Q: What is the target?

A: It is an acylphosphatase from Candidatus Beckwithbacteria bacterium, possibly just one domain of it. The binder is an 88-residue minibinder.

Q: These are the starting sequences.

Target: MKKHLNITITGRVQGVGFRFFVKSLATKFNLSGFVKNQINGSVYLEIEGDTPNIEEFLVKIKQGPRNAKVQDFKIEEVKIKNFASFEILR

Binder: MNPLELFRALREFAIRELEKLAEQGRISERLKNIVIKALRSGDVETSEEVIDLLYFYQLEVAAAGNEKEEKALAELIKKAKKYLRENQ

Structure prediction before any mutation:
Amino acid sequence: MKKHLNITITGRVQGVGFRFFVKSLATKFNLSGFVKNQINGSVYLEIEGDTPNIEEFLVKIKQGPRNAKVQDFKIEEVKIKNFASFEILR
Amino acid sequence: MNPLELFRALREFAIRELEKLAEQGRISERLKNIVIKALRSGDVETSEEVIDLLYFYQLEVAAAGNEKEEKALAELIKKAKKYLRENQ
Repeated sequence: MKKHLNITITGRVQGVGFRFFVKSLATKFNLSGFVKNQINGSVYLEIEGDTPNIEEFLVKIKQGPRNAKVQDFKIEEVKIKNFASFEILR
Repeated sequence: MNPLELFRALREFAIRELEKLAEQGRISERLKNIVIKALRSGDVETSEEVIDLLYFYQLEVAAAGNEKEEKALAELIKKAKKYLRENQ
């Protein structure tokens, strides 16, 4: 079963390799979508794919890369948008 | 320097430092080539992204247990941030 999640991550999460970490994990778990830095200092991503793969992805993202301090996750499930790939956006 | 010029200069600086580290045996030729290829990719278009990419590879080598390469990349990141401060 496919899901689409919108995720906002707050904390010390910019300037620490977080977007490349997210892209690497999304590729590993066959997820599509995008990730971007927000002006307010948060990281925003949308991911789409099979539910088990999303669950594994979330476990790793909540840990974050070693130099990051993840304080909070806001997760919203929305309808499938059928992204073709995973991209870093600006 | 304008942001595009600074990005290109920082990327070139990082590439030169990666080449030096490999010549010194502090990182493998394989790691050097992987990071340089990534620095030249379309995923890296800003000075911030140069720094982010270097952090990503530091984390990758740390996860693989390669403390020597992790320290080498940590030094590169410090130098890259200094370069960025001095050339803004």

Where is the site?

A: It spans the target's helical residues Arg19, Phe20, Phe21, Lys23 and Ser24, strand residue Ile88, and loop residues Gly15, Val16, Gly17, Arg66, Asn67 and Arg90. All structures and binding effects here are computed, not measured. Each trial changes the best binder so far, called the parent.

Q: Is p.Phe56Ala something I'd regret ordering?

A: Probably; predicted binding gets worse. In the parent, Phe56 on helix 3 packs against the target's Phe20, Phe21 and Ser24. Alanine yields no reliable pose, plausibly because a methyl group cannot cover that aromatic patch.

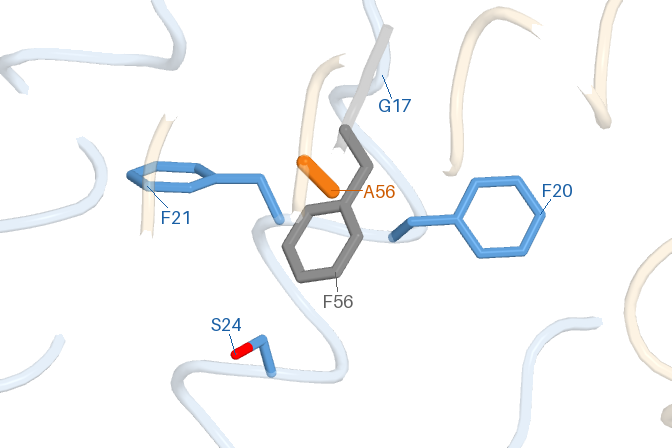
The p.Phe56Ala change beside target Phe20, Phe21 and Ser24, with the old side chain gray, the new one orange and target residues blue. Only one of the repeated predictions is pictured each time, with dashes for its possible hydrogen bonds; only those that persist from model to model count as bonds in the text.

Q: What is the expected outcome of p.Glu49Arg+p.Tyr55Ser?

A: Binding is likely much impaired. On helix 3, Glu49 forms salt bridges with target Arg19 and Arg90, while Tyr55 grazes the Gly15–Gly17 loop and Asn67. The variant cannot be placed confidently. Arginine facing arginines suggests repulsion, but the serine may also contribute.

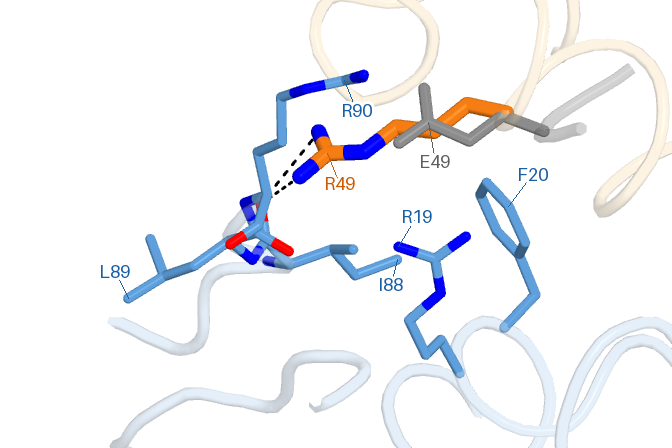
The p.Glu49Arg change with target Arg19, Phe20 and Arg90.

Q: Would p.Ala62Leu count as affinity-maturing?

A: No, predicted affinity stays about flat. Alanine on helix 3 only brushes target Arg66, whereas leucine packs against it. However, binder Glu70 loses its salt bridge to that arginine, perhaps cancelling the gain.

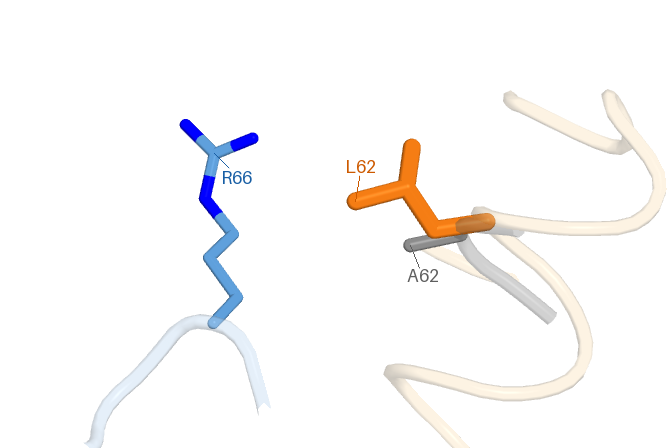
The p.Ala62Leu change beside target Arg66.

Q: Would I regret ordering p.Glu49Asp+p.Tyr55His?

A: No, predicted binding improves greatly, and this becomes the parent. The shorter Asp49 keeps the salt bridges to target Arg19 and Arg90, and His55 packs against target Val16, which tyrosine only skimmed. Both may fit more snugly, but neither can be credited alone.

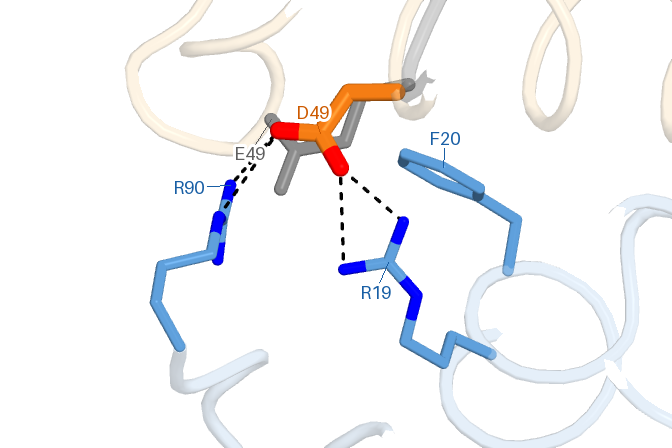
The p.Glu49Asp change with target Arg19, Phe20 and Arg90.

Q: How is p.Ala74Gly expected to compare with the parent?

A: Binding is likely comparable. This helix 4 position makes no lasting contact with the target as either residue, so the parent stays.

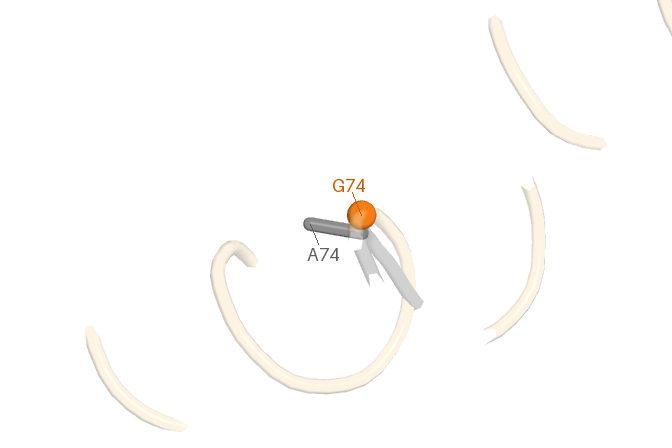
The p.Ala74Gly change, with no target residue near enough to draw.

Q: Does p.Asp52His mature affinity?

A: No, it sharply erodes predicted affinity. Asp52 on helix 3 packs against target Gly15, Gly17 and Phe20, hydrogen-bonds to the backbone of Val16 and Gly17, and forms a salt bridge with Arg19. Histidine gives no dependable pose, probably because the pocket needs a compact, negatively charged group.

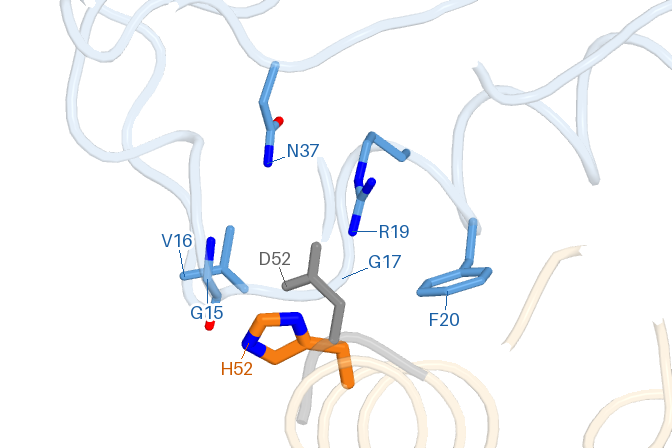
The p.Asp52His change with target Gly15, Val16, Gly17, Arg19 and Phe20.

Q: Is p.Glu45Gln an order I'd regret?

A: No, it improves predicted binding and is carried forward. This loop residue packs against target Arg90 both before and after. Glutamine keeps the length while dropping the charge, though the contacts do not explain the gain.

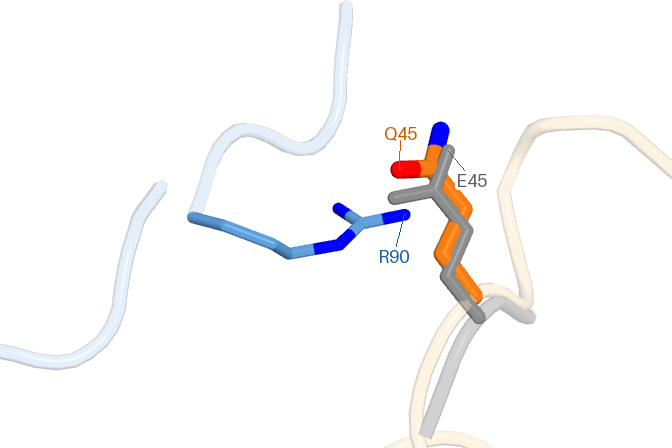
The p.Glu45Gln change beside target Arg90.

Q: Report the expected outcome of p.Lys32Arg.

A: Binding is likely similar to the parent's. The change keeps a positive charge on helix 2, and neither side chain steadily touches the target.

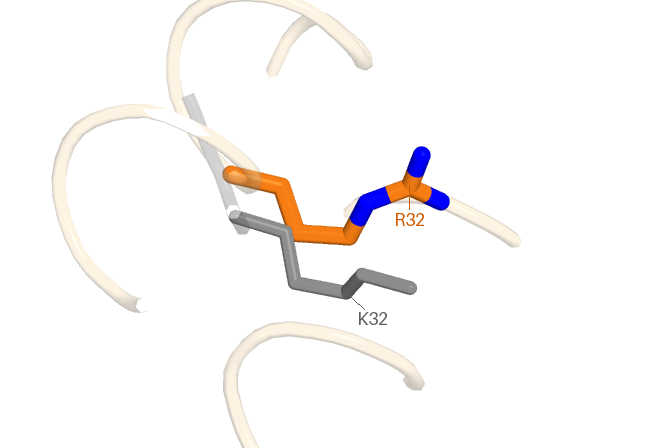
The p.Lys32Arg change, with no target residue close enough to show.

Q: Would p.Leu59Gly be considered affinity-maturing?

A: Yes, predicted affinity rises, making this the parent. Leu59 on helix 3 packs against target Pro65, Arg66 and Asn67. Glycine hardly reaches Arg66, but binder Ala62 now packs against that arginine. Removing bulk may let the helix settle closer.

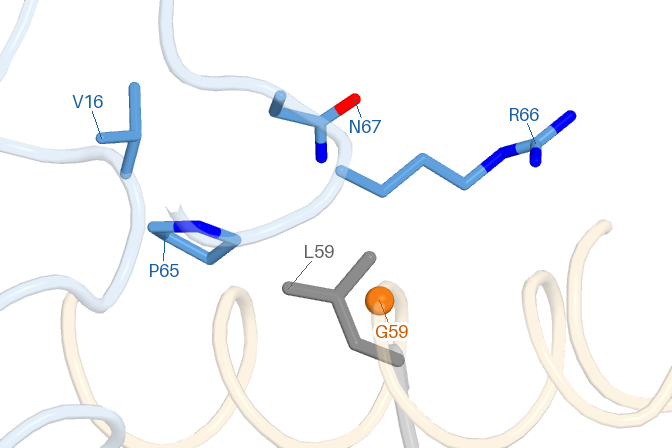
The p.Leu59Gly change with target Val16, Pro65, Arg66 and Asn67.

Q: Would ordering p.Gln45Asp be a mistake for binding?

A: Probably; predicted binding worsens. Aspartate trades glutamine's packing against target Arg90 for a salt bridge. Since glutamine also beats glutamate, this position seems to prefer a neutral side chain, even beside an arginine.

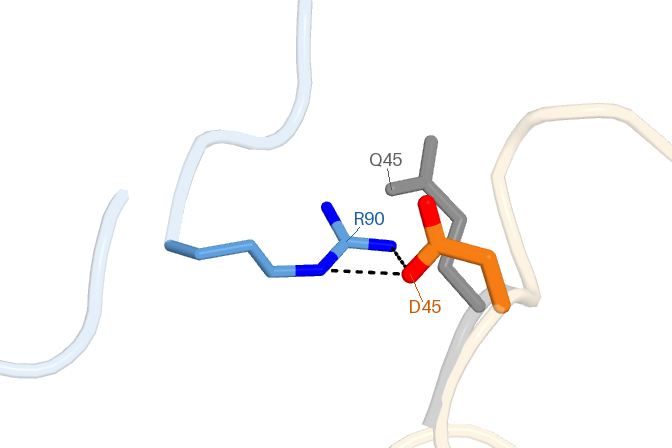
The p.Gln45Asp change beside target Arg90.

Q: What is the forecast for p.Glu67Lys+p.Ala74Gly?

A: Binding is likely about the same. Neither helix 4 position holds a steady target contact, before or after. Binder Ala62 stops packing against target Arg66, at no evident cost.

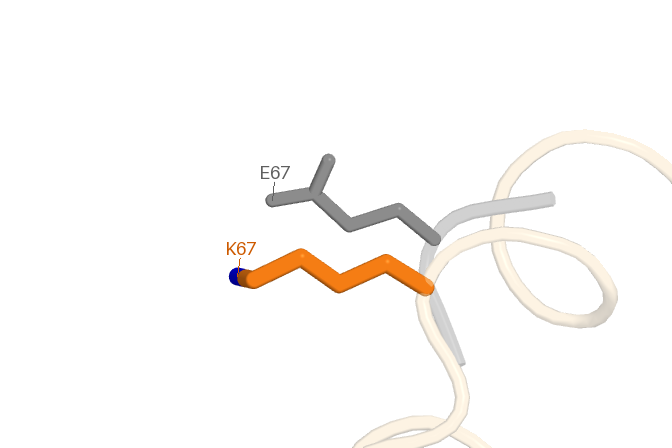
The p.Glu67Lys change, with no target residue within drawing range.

Q: Is p.Phe56Glu an affinity-maturing change?

A: No, predicted affinity falls steeply. Glutamate still lies against target Phe20 and Phe21 but loses phenylalanine's contact with Ser24. Putting a charge against those nonpolar rings is probably costly.

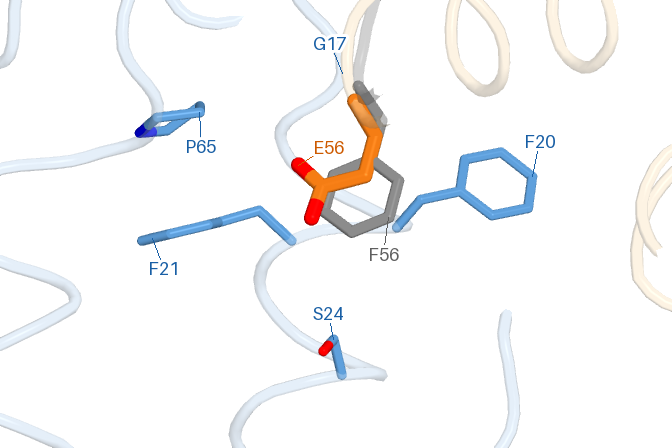
The p.Phe56Glu change with target Phe20, Phe21 and Ser24.

Q: Is p.Asp49Tyr+p.Phe56Lys something I'd regret ordering?

A: Probably; predicted binding gets far worse, and no trustworthy pose emerges. The pair removes both the acid that meets target Arg19 and Arg90 and the ring that covers Phe20, Phe21 and Ser24. Either loss could be responsible.

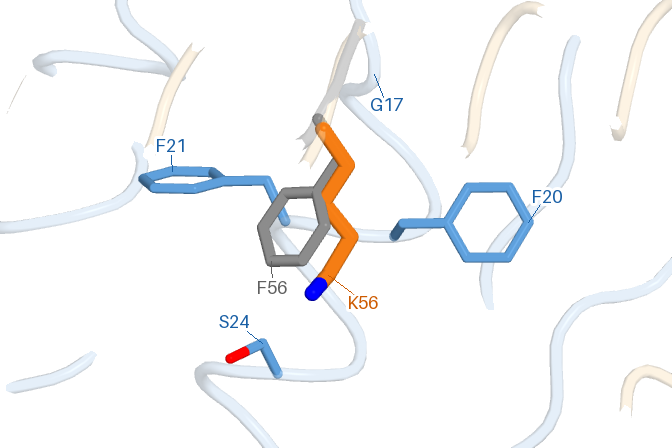
The p.Phe56Lys change, laid onto the parent's pose, with target Phe20, Phe21 and Ser24.

Q: Give the expected binding outcome of p.Asp52Arg.

A: It is likely severely impaired, with no convincing pose. Aspartate hydrogen-bonds to the target's Val16 backbone and pairs with Arg19. Like histidine, arginine is larger and lacks the negative charge, and it probably repels Arg19 as well.

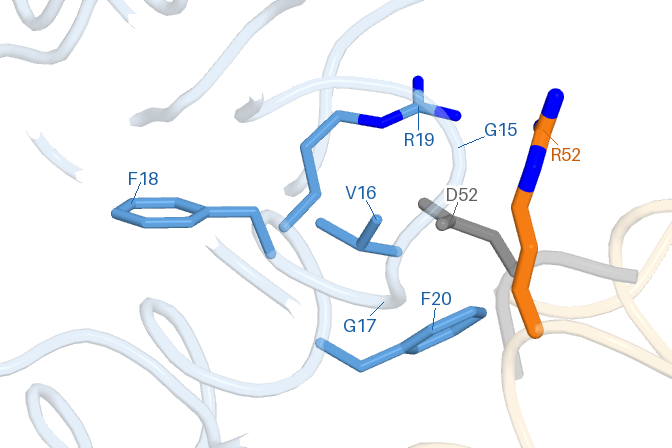
The p.Asp52Arg change with target Gly15, Val16, Gly17, Arg19 and Phe20.

Q: Would p.Asp49Gly+p.Phe56Trp mature affinity?

A: No, it greatly erodes predicted affinity. Tryptophan keeps phenylalanine's contacts with target Phe20, Phe21 and Ser24, but glycine gives up the salt bridges to Arg19 and Arg90. Binder Asp43 also loses its backbone hydrogen bond to Arg90, and Gln45 its packing there. That points toward the missing acid, although tryptophan is never tried alone.

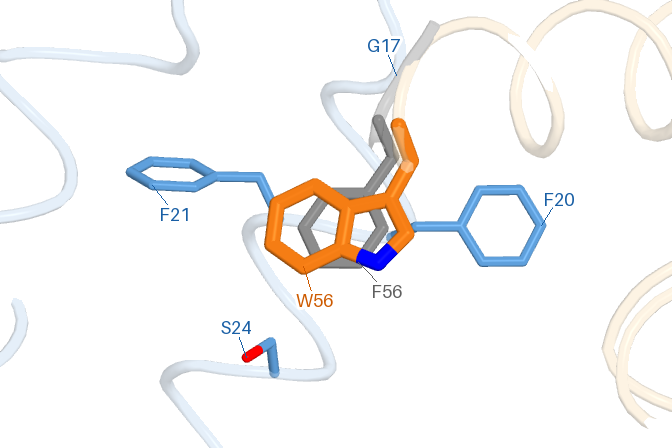
The p.Phe56Trp change with target Phe20, Phe21 and Ser24.

Q: Might I regret ordering p.Asp49Glu+p.Ala62Ile?

A: Probably; predicted binding declines. Glu49 retains the salt bridges to target Arg19 and Arg90 and adds packing against Arg19, while Ile62 rests on target Arg66 as alanine does. The contacts reveal no cause, and either larger side chain could be at fault.

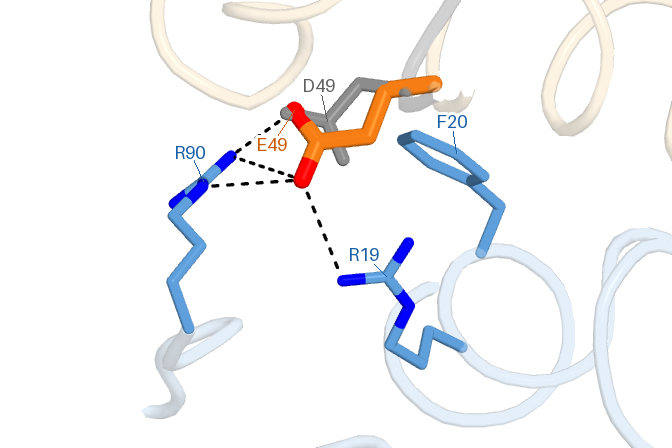
The p.Asp49Glu change with target Arg19, Phe20 and Arg90.

Q: What is expected of p.Gly59Ala relative to the parent?

A: Binding is likely comparable, so glycine stays. Glycine brushes target Arg66, and alanine lightly touches Pro65 and Asn67 too. There seems to be room for a methyl group, though leucine appears too bulky.

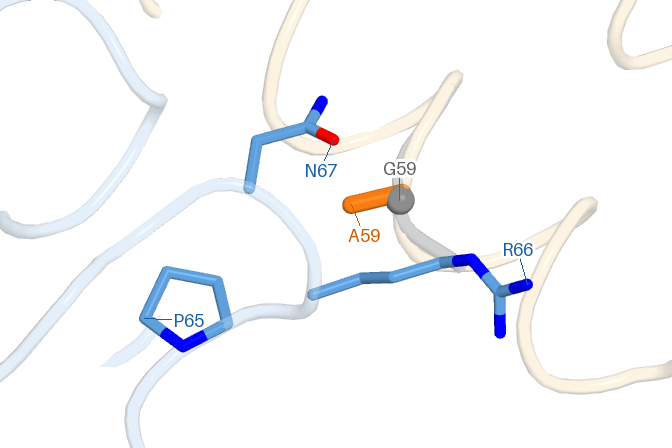
The p.Gly59Ala change with target Pro65, Arg66 and Asn67.

Q: Would you call p.Asp49Glu+p.Leu53Phe affinity-maturing?

A: No, predicted affinity drops heavily. Glu49 still pairs with target Arg19 and Arg90, and Phe53 on helix 3 packs against target Phe20 as leucine does, but binder Asp43 loses contact with target Ile88. The added bulk may shift the binder, though the two effects cannot be separated.

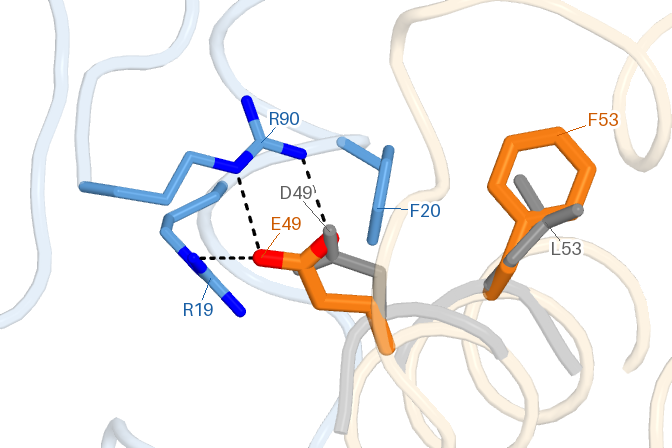
The p.Asp49Glu+p.Leu53Phe changes with target Arg19, Phe20 and Arg90.

Q: Would p.Gln58Thr be an order to regret?

A: Not really; predicted binding is essentially unchanged, and the parent stays. Gln58 on helix 3 hydrogen-bonds to target Asn67, whereas the shorter threonine makes no stable contact. That bond appears dispensable.

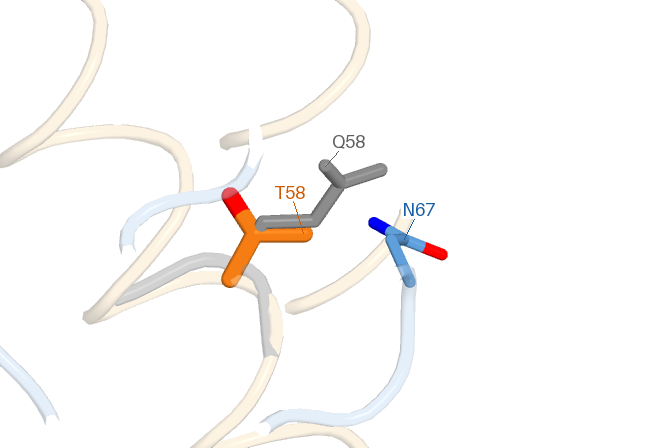
The p.Gln58Thr change beside target Asn67.

Q: Which design is best overall?

A: It is the one carrying p.Glu45Gln+p.Glu49Asp+p.Tyr55His+p.Leu59Gly. Its modelled interface is confident, and its predicted binding is far better than the starting design's.

Final binder: MNPLELFRALREFAIRELEKLAEQGRISERLKNIVIKALRSGDVQTSEDVIDLLHFYQGEVAAAGNEKEEKALAELIKKAKKYLRENQ

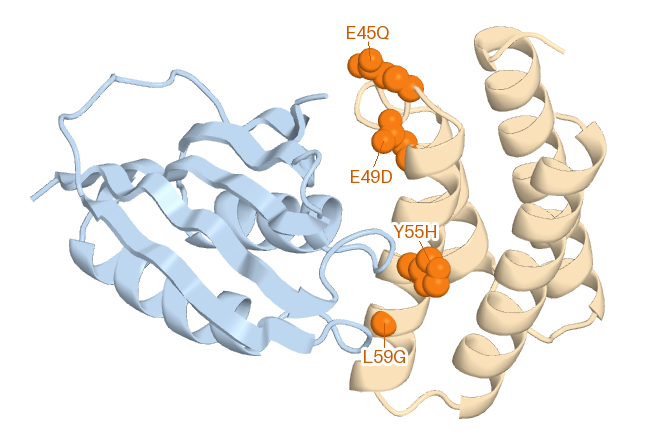
The final complex, with the target pale blue, the binder pale orange and side chains that differ from the start as orange spheres.

Q: What does this target want from a binder?

A: The predictions favor an interface carried by helix 3. Binder Asp52 supplies a compact acid for the target's Val16 backbone and Arg19, and Phe56 supplies an aromatic ring for Phe20, Phe21 and Ser24. They also favor aspartate at 49, between target Arg19 and Arg90, with histidine at 55 against Val16, although that evidence comes from combined changes.

At the edges, they favor neutral glutamine at 45 and glycine or alanine at 59. Binder Val44 and Leu53 cover target Phe20, and Asp43 meets Lys23, Ile88 and Arg90, but none is changed alone. Positions 32, 58, 62, 67 and 74 look more tolerant.

The predictions argue against larger, non-acidic residues at 52, small or charged ones at 56, acids at 45, bulk at 59 and, less certainly, losing the acid at 49 or enlarging 53.